# Fitting an antibody to the PLC-3 SH2 domain

The starting design is an antibody Fv whose loops rest mainly on strands and loops of the SH2 domain of Caenorhabditis elegans phospholipase C gamma, PLC-3.

Target sequence: WFSATADKEKAEELLSLVPEDGAFLIRTSSTDSSVYVLSLKVDGEFWHYRLKRDGRIFVVNQKVFENLNQIVEFYANREFVRGISLRFPV

Starting design: VH: QVQLVQSGAEVKKPGASVKVSCKASGYTSKYDVMHWVRQAPGQGLEWMGYILPGFGITKYNEKFRGKATMTSDTSASTAYMELSSLRSDDTAVYYCARFPWYEDDSDYWGQGTTVTVSS VL: DIVMTQSPSTLSASVGDRVTITCKASQDVQIYLAWYQQKPGKAPKLLISDISKLQSGVPSRFSGSGSGTEFTLTISSLQPDDFATYFCQQSGFLLLTFGQGTKLEIK

Backbone model:
């Protein structure tokens, strides 16, 4: 589910291979090394959500995580946005 | 359900310090974040910072760096905010708050602690 | 950092009116936009999170919209209980900024 090289267009191409909502990947930001981007299919459309590392933590939906794996594991079976979870890694 | 209960009102002289407490009832975890927000009389809400006790992290709004000190006692489920070198413009209501997260969409606010600084 | 600017600062309206309060962010806040209501002598209360998600127990006459840097709180038909001060808030990365507030007064 992680790509250091995919940009927005490549991420959307990869997500299009999975027909279901909840297809996702996490990629690096091309403009800020402290920022990752969670790319997700929601309601048949693509959502690109910034995840920022602040020292030892990430913050997502007001919840603190120590790393990207914790985010993926936590939201695998819990709503992330609009009733959609991070179900289908690409 | 989470409840936040703050210490009572304080009247202080300029130059003194004050320590406001905020006791949380209910669930605690190393991921719990407690925010502090002040409201001067007739003014808006001003974020002061947060404490994340499980990671030993505090983050301050730059305006309050050196003025406010946030600490916690995890065994007592209590957060503290201390204001030093009080001035009359520190007169305000001080709130502790927890904001919504995925498993709890509710916001929780303490009742507020009025700090009055007068000579 | 991020500045949240509300307009208007004060709004006078009558029961039954449709009112709109605008919040502008100095940079893109994604979905981390919330609206709070505060009545005198009380702590703020969350009305809307994630731009448009109505909190439990909040009347359906409240709605939120917007994206990126510009957001709107709408009350479709004012009730007496709605006269209060309203704040927008961004909360990206636990770094909070409130708008300056909009006081909604009875005309």
């Amino acid at each position: 589910w992680f790509s250091a090289t995919a940009d927005k267009e490549k991420a959307e191409e990869l997500l299009s291979l999975v027909p279901e909502d909840g297809a996702f990947l996490i990629r690096t930001s091309s403009t800020d090394s402290s920022v990752y981007v969670l790319s997700l299919k929601v309601d048949g459309e693509f959502w690109h959500y910034r995840l920022k590392r602040d020292g030892r933590i990430f913050v997502v939906n007001q919840k603190v995580f120590e790393n990207l794996n914790q985010i993926v594991e936590f939201y695998a079976n819990r709503e992330f946005v609009r009733g959609i979870s991070l179900r289908f890694p690409v | 359900q989470v409840q936040l209960v703050q210490s009572g009102a304080e009247v202080k002289k300029p130059g003194a310090s004050v320590k406001v407490s905020c006791k949380a009832s209910g669930y605690t975890s190393k991921y719990d974040v407690m925010h502090w927000v002040r409201q001067a009389p007739g003014q808006g809400l001003e974020w002061m910072g947060y404490i994340l006790p499980g990671f030993g992290i505090t983050k301050y709004n730059e305006k309050f760096r050196g003025k406010a000190t946030m600490t916690s006692d995890t065994s007592a489920s209590t957060a503290y905010m201390e204001l030093s070198s009080l001035r009359s413009d520190d007169t305000a209501v001080y709130y502790c708050a927890r904001f919504p997260w995925y498993e709890d969409d509710s916001d929780y606010w303490g009742q507020g602690t009025t700090v009055t600084v007068s000579s | 950092d991020i500045v949240m600017t509300q307009s208007p600062s004060t709004l006078s309206a009558s029961v039954g009116d449709r009112v709109t309060i605008t919040c502008k962010a100095s940079q893109d806040v994604q979905i981390y936009l919330a609206w709070y209501q505060q009545k005198p002598g009380k702590a703020p209360k969350l009305l809307i999170s994630d731009i448009s998600k109505l909190q439990s127990g909040v009347p359906s006459r409240f709605s939120g919209s917007g994206s990126g840097t510009e957001f709107t709180l709408t009350i479709s038909s004012l009730q007496p209980d709605d006269f209060a001060t309203y704040f927008c808030q961004q909360s990206g990365f636990l770094l909070l900024t409130f708008g300056q507030g909009t006081k909604l007064e009875i005309k």

HC and LC mark the binder's heavy and light chains, and numbering runs sequentially along each chain. HC Tyr31, Leu52, Phe55 and Ile57 cover a hydrophobic patch formed by target Ile57 and Val64. Nearby, salt bridges join HC Lys30 to target Glu66 and HC Lys59 to target Asp54. The light chain lies along target Tyr49 to Lys52 and reaches target Val59.

All structures and binding changes here are computed predictions, with nothing measured at the bench. Each variant is compared with the parent, the best design so far.

## Variant 1

Q: What does LC p.Gln30Tyr + LC p.Tyr32Arg do? LC Gln30 rests against target Arg50, while LC Tyr32 grazes target Arg50 and Asn61.

A: The pair is predicted to diminish binding and is dropped. No reliable pose emerges, though an added positive charge near target Arg50 may be unfavorable.

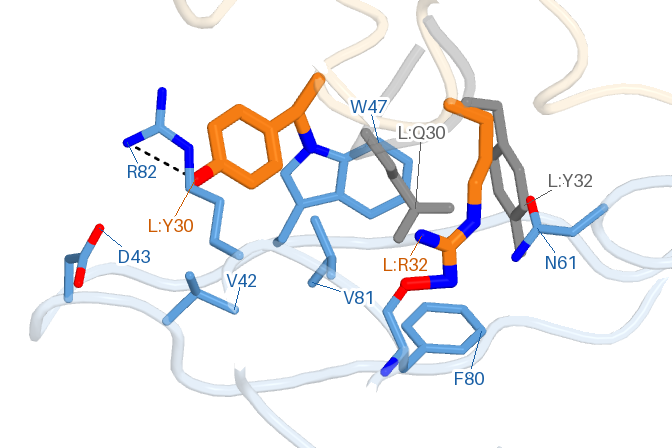
LC p.Gln30Tyr + LC p.Tyr32Arg near target Trp47, Asn61 and Phe80, with the old binder overlaid on the new pose (old side chains gray, new orange, target blue). These views use one predicted model apiece and draw its polar contacts as dashes; a bond that most other predictions lack is treated as absent in the text.

## Variant 2

Q: HC Lys30 pairs with target Glu66, and LC Phe93 lies against target Leu51 and Lys52. How does HC p.Lys30Arg + LC p.Phe93Val fare?

A: It ranks lower, so the parent stays. Its placement is uncertain. Arginine preserves the charge, making the lost aromatic surface a plausible cause, but neither mutation is tested alone.

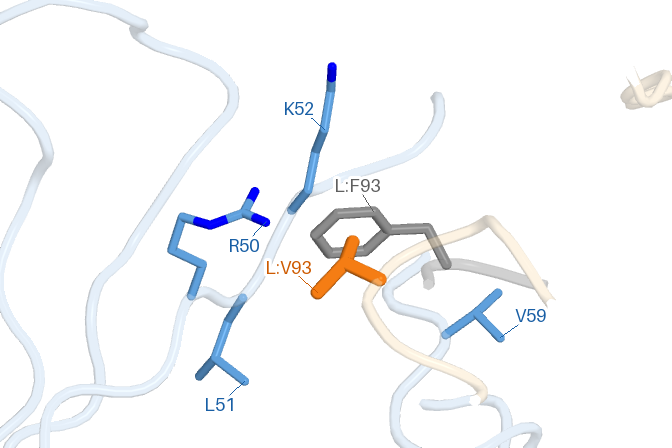
LC p.Phe93Val beside target Arg50, Leu51, Lys52 and Val59.

## Variant 3

Q: Neither LC Ser52 nor LC Gly92 touches the target consistently. What follows from LC p.Ser52Asp + LC p.Gly92Glu?

A: A predicted gain makes this the new parent. LC Asp52 forms a salt bridge with target Arg82, and LC Glu92 with target Arg50. The pose shifts, bringing HC Tyr31 against target Lys63 to Phe65 and separating HC Lys30 from target Glu66. Charge complementarity probably helps, though each acid's share is unknown.

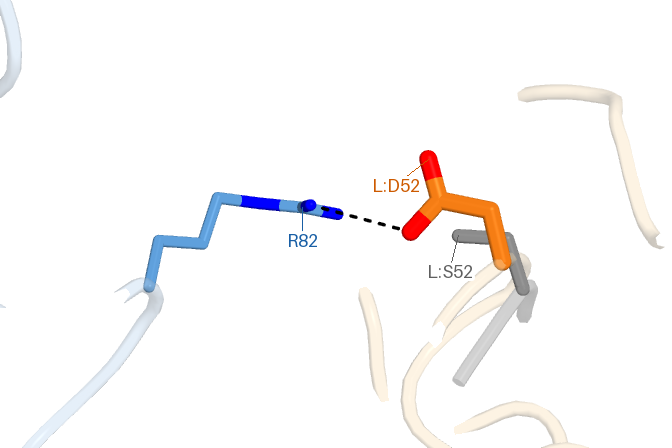
LC p.Ser52Asp with target Arg82.

## Variant 4

Q: HC Lys59 makes a salt bridge to target Asp54, and LC Asp50 has a backbone hydrogen bond to target Arg82. What about HC p.Lys59Gln + LC p.Asp50Ser?

A: The ranking hardly moves, and the parent is kept. HC Gln59 hydrogen-bonds to target Asp54, while LC Ser50 makes no lasting contact. A neutral polar partner apparently serves that aspartate adequately.

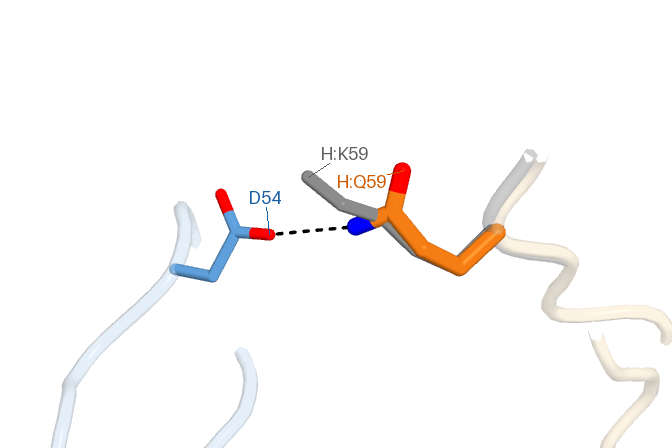
HC p.Lys59Gln with target Asp54.

## Variant 5

Q: What happens with HC p.Trp101Tyr + LC p.Glu92Ile? HC Trp101 hydrogen-bonds to target Asn61 and the backbone of target Phe80, and LC Glu92 pairs with target Arg50.

A: Predicted binding is about unchanged, and neither mutation is retained. HC Tyr101 still bonds to target Asn61 and also meets target Gln62. Target Arg50 loses its salt bridges to LC Glu92 and Asp28, suggesting they are dispensable here.

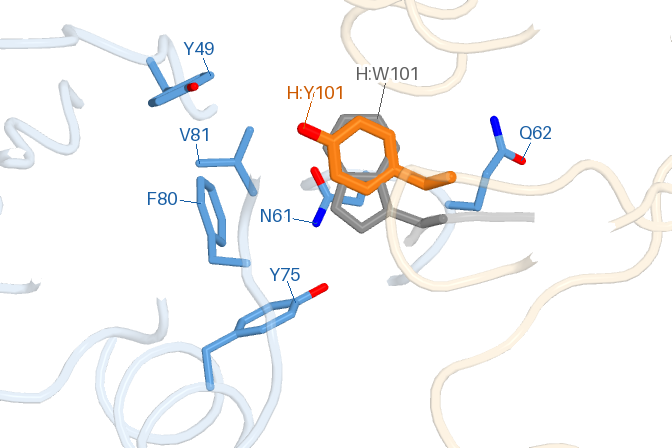
HC p.Trp101Tyr among target Asn61, Gln62 and Phe80.

## Variant 6

Q: LC Gln30 sits against target Tyr49 and Arg50, hydrogen-bonding to the latter's backbone, and LC Asp52 pairs with target Arg82. Where does LC p.Gln30Trp + LC p.Asp52Tyr lead?

A: The modelled interaction gets weaker, and the variant is set aside. There is no dependable pose, but swapping either polar contact for a bulky ring could be costly.

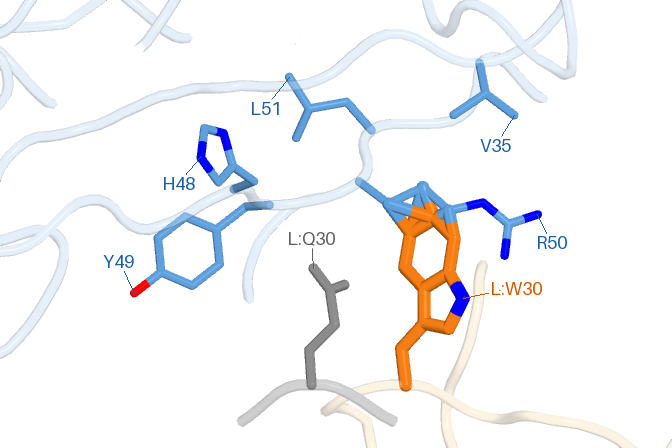
LC p.Gln30Trp near target His48, Tyr49 and Arg50.

## Variant 7

Q: HC Ser29 touches target Phe74, and HC Leu52 touches target Val64. How does HC p.Ser29Gln + HC p.Leu52Val compare?

A: It ranks about level, leaving the parent in place. HC Gln29 only brushes target Phe74, while HC Val52 still reaches target Val64. A smaller hydrophobic side chain seems sufficient for that contact.

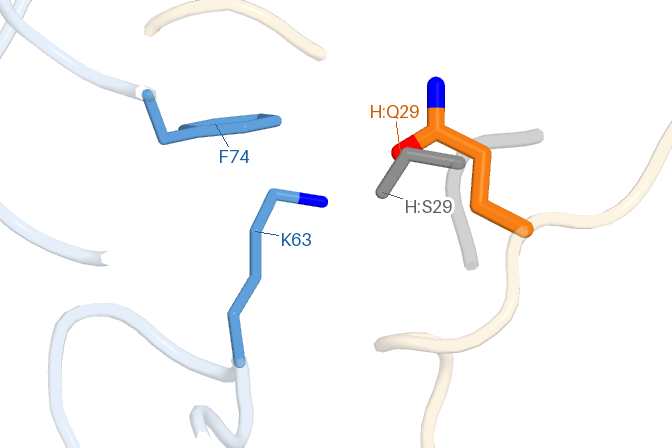
HC p.Ser29Gln with target Lys63 and Phe74.

## Variant 8

Q: What comes of HC p.Tyr102Phe + LC p.Val29Gln? HC Tyr102 lies against target Glu79, Val81 and Arg82, whereas LC Val29 scarcely reaches target Arg50.

A: A large predicted loss rules the pair out. The binder cannot be placed with confidence. The tyrosine hydroxyl may matter, or glutamine may unsettle a light-chain loop that valine supports.

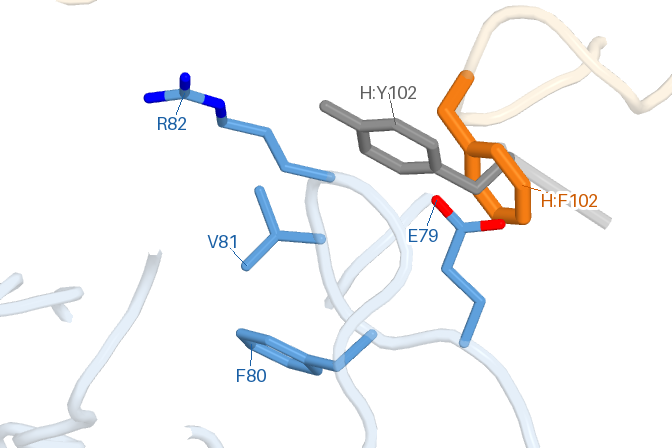
HC p.Tyr102Phe beside target Glu79 to Arg82.

## Variant 9

Q: HC Phe55 leans on target Glu66, and LC Gln30 engages target Tyr49 and Arg50. What is the effect of HC p.Phe55Tyr + LC p.Gln30Lys?

A: This variant ranks far lower and is discarded. Its contacts are uncertain. Repulsion between the new lysine and target Arg50 is plausible, although the added hydroxyl could also contribute.

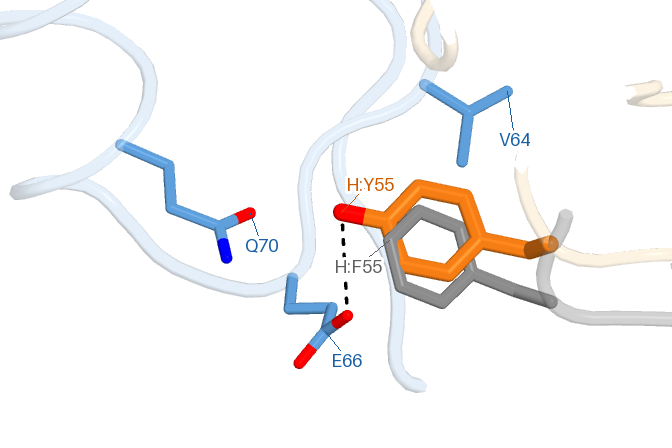
HC p.Phe55Tyr near target Val64, Glu66 and Gln70.

## Variant 10

Q: How does LC p.Gln30Trp + LC p.Leu94Gln turn out? LC Gln30 contacts target Tyr49 and Arg50, and LC Leu94 nestles against target Val59, Gln62 and Lys63.

A: It is predicted to diminish binding sharply, so the parent remains. No trustworthy pose results. Tryptophan may fit poorly along the target strand, and glutamine is probably a poor partner for target Val59.

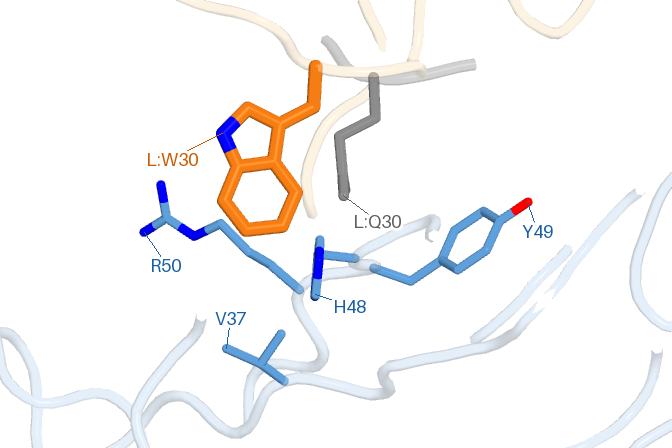
LC p.Gln30Trp with target Val37, His48, Tyr49 and Arg50.

## Variant 11

Q: HC Leu52 contacts target Val64, while HC Glu103 skims target Phe74 and Glu79. What does HC p.Leu52Ile + HC p.Glu103Asp bring?

A: The modelled interaction gets much stronger, and both mutations carry forward. HC Ile52 stays on target Val64, and HC Asp103 grazes target Lys63. The pose shifts, so HC Tyr31 gives up contacts along target Lys63 to Phe65 and, with HC Lys30, re-engages target Glu66. The mutated residues' own contacts explain little, and the benefit may come from this reseating.

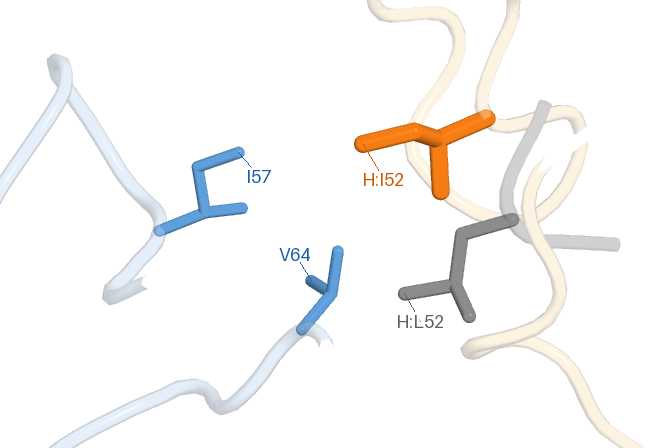
HC p.Leu52Ile beside target Ile57 and Val64.

## Variant 12

Q: HC Lys59 pairs with target Asp54, and LC Leu94 touches target Val59 and Gln62. Where does HC p.Lys59Thr + LC p.Leu94Phe rank?

A: It ranks far lower and is not kept. HC Thr59 hardly reaches target Asp54. LC Phe94 spreads over target Ile57, Val59 and Val64, while HC Ile52 loses target Val64. The ring may crowd this patch, and threonine may be too short to substitute as glutamine did.

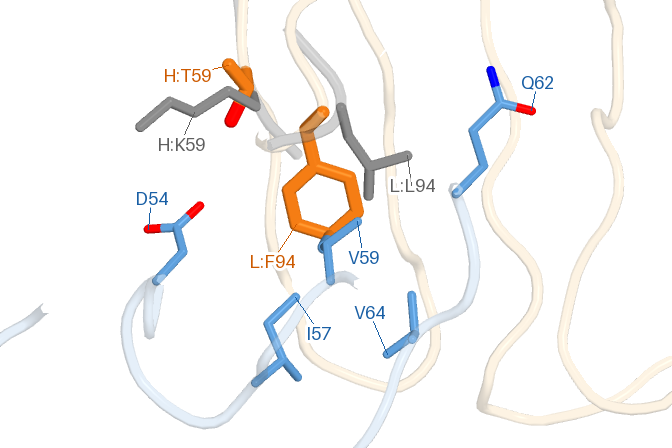
HC p.Lys59Thr + LC p.Leu94Phe with target Asp54, Ile57, Val59 and Val64.

## Variant 13

Q: What about HC p.Tyr50Ile + LC p.Asp50Trp? HC Tyr50 lightly touches target Asp54 and Ile57, as LC Asp50 does target Gln62 and Arg82.

A: The result is a predicted loss, and the parent stands. LC Trp50 settles against target Asn61 and Phe80, but HC Ile50 has no stable contact and LC Ser91 loses its hydrogen bond to target Gln62. Perhaps the tyrosine supports neighboring loops, as the contacts give no clear cause.

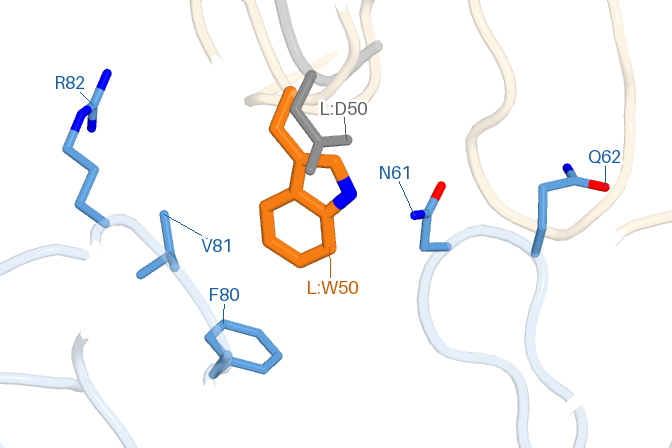
LC p.Asp50Trp near target Asn61, Gln62, Phe80 and Arg82.

## Variant 14

Q: LC Asp50 brushes target Gln62 and Arg82, and LC Ser91 hydrogen-bonds to target Gln62. How does LC p.Asp50Leu + LC p.Ser91Arg do?

A: Predicted binding holds steady, with no change of parent. LC Arg91 lies against target Gln62 and makes a backbone hydrogen bond to it, while LC Leu50 skims target Asn61 and Phe80. This may offset losses elsewhere, including the salt bridge from HC Lys59 to target Asp54.

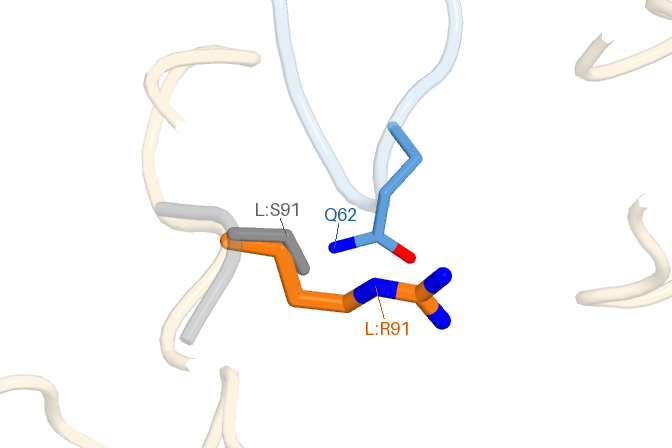
LC p.Ser91Arg with target Gln62.

## Variant 15

Q: LC Tyr32 hydrogen-bonds to target Asn61 and touches target Gln62, while LC Leu96 has no regular contact. What happens with LC p.Tyr32Trp + LC p.Leu96Trp?

A: The pair is predicted to boost binding, giving a new parent. LC Trp32 covers target Val60, Asn61 and Phe80, and LC Trp96 replaces LC Ser91 as a hydrogen-bond partner of target Gln62. The larger rings probably fill spare space, though their contributions cannot be separated.

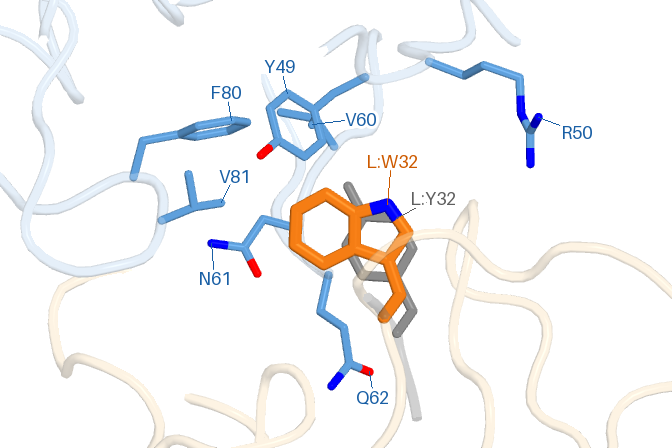
LC p.Tyr32Trp among target Val60, Asn61, Gln62 and Phe80.

## Variant 16

Q: What follows from HC p.Phe99Leu + LC p.Phe93Trp? HC Phe99 just reaches target Gln62, and LC Phe93 lies across target Arg50, Leu51 and Lys52.

A: The ranking is essentially a tie, so the parent continues. HC Leu99 rests on target Gln62, and LC Trp93 on target Val35, Arg50 and Lys52. This strand surface appears to accept either aromatic ring.

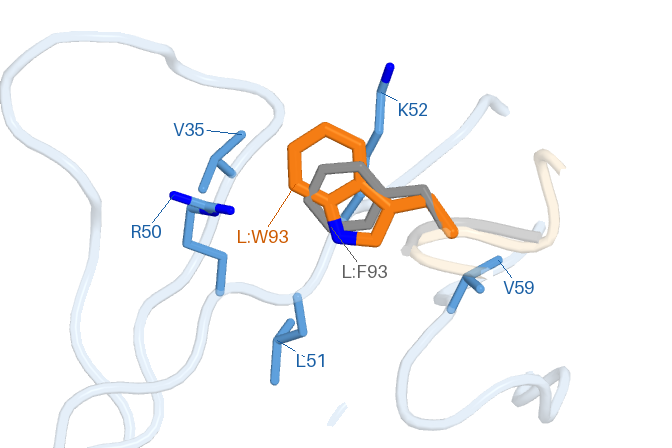
LC p.Phe93Trp beside target Val35, Arg50, Leu51 and Lys52.

## Variant 17

Q: HC Val33 grazes target Val64, and HC Ile52 sits against it. How does HC p.Val33Leu + HC p.Ile52Thr fare?

A: The modelled interaction gets much weaker, and both mutations are dropped. HC Leu33 reaches target Val59, Gln62 and Val64, but HC Thr52 only skims target Ile57 and Val64, and HC Lys59 loses its salt bridge. Polar threonine probably suits the hydrophobic patch poorly, and leucine may displace its neighbors.

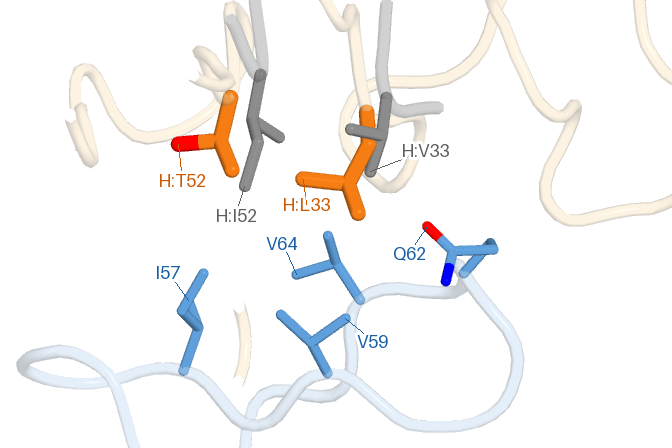
HC p.Val33Leu + HC p.Ile52Thr with target Ile57, Val59, Gln62 and Val64.

## The resulting design

Variant 15 is the overall best and ranks far higher than the start. It carries HC p.Leu52Ile + HC p.Glu103Asp + LC p.Tyr32Trp + LC p.Ser52Asp + LC p.Gly92Glu + LC p.Leu96Trp.

Final sequence: VH: QVQLVQSGAEVKKPGASVKVSCKASGYTSKYDVMHWVRQAPGQGLEWMGYIIPGFGITKYNEKFRGKATMTSDTSASTAYMELSSLRSDDTAVYYCARFPWYDDDSDYWGQGTTVTVSS VL: DIVMTQSPSTLSASVGDRVTITCKASQDVQIWLAWYQQKPGKAPKLLISDIDKLQSGVPSRFSGSGSGTEFTLTISSLQPDDFATYFCQQSEFLLWTFGQGTKLEIK

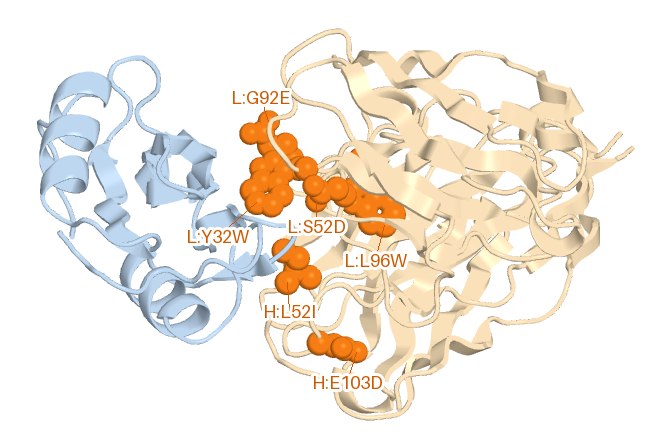
The whole final complex, with the target pale blue, the binder pale orange and side chains that differ from the start as orange spheres.

## What this target wants from a binder

The predictions favor closely fitted hydrophobic cover over target Ile57, Val59 and Val64, supplied by HC Tyr31, Ile52, Phe55 and Ile57 and by LC Leu94. They also favor an aromatic ring at LC 93, tryptophans together at LC 32 and 96 around target Asn61 and Gln62, and HC Ile52 combined with HC Asp103.

Around this center, the preferred model matches charges. HC Lys30 and Lys59 face target Glu66 and Asp54, while LC Asp52, Lys53 and Glu92 face target Arg82, Glu79 and Arg50. The bridges to target Asp54 and Arg50 appear replaceable. Glutamine is favored at LC 30, where it hydrogen-bonds to the target backbone, and every variant replacing it ranks lower.

Because mutations come in pairs, cautions about single positions remain inferences. The predictions argue against aromatic or positive side chains at LC 30, a small one at LC 93, polar or bulkier ones at LC 94, and a polar one at HC 52. New contacts alone do not ensure a predicted gain, especially when existing packing is lost along the way.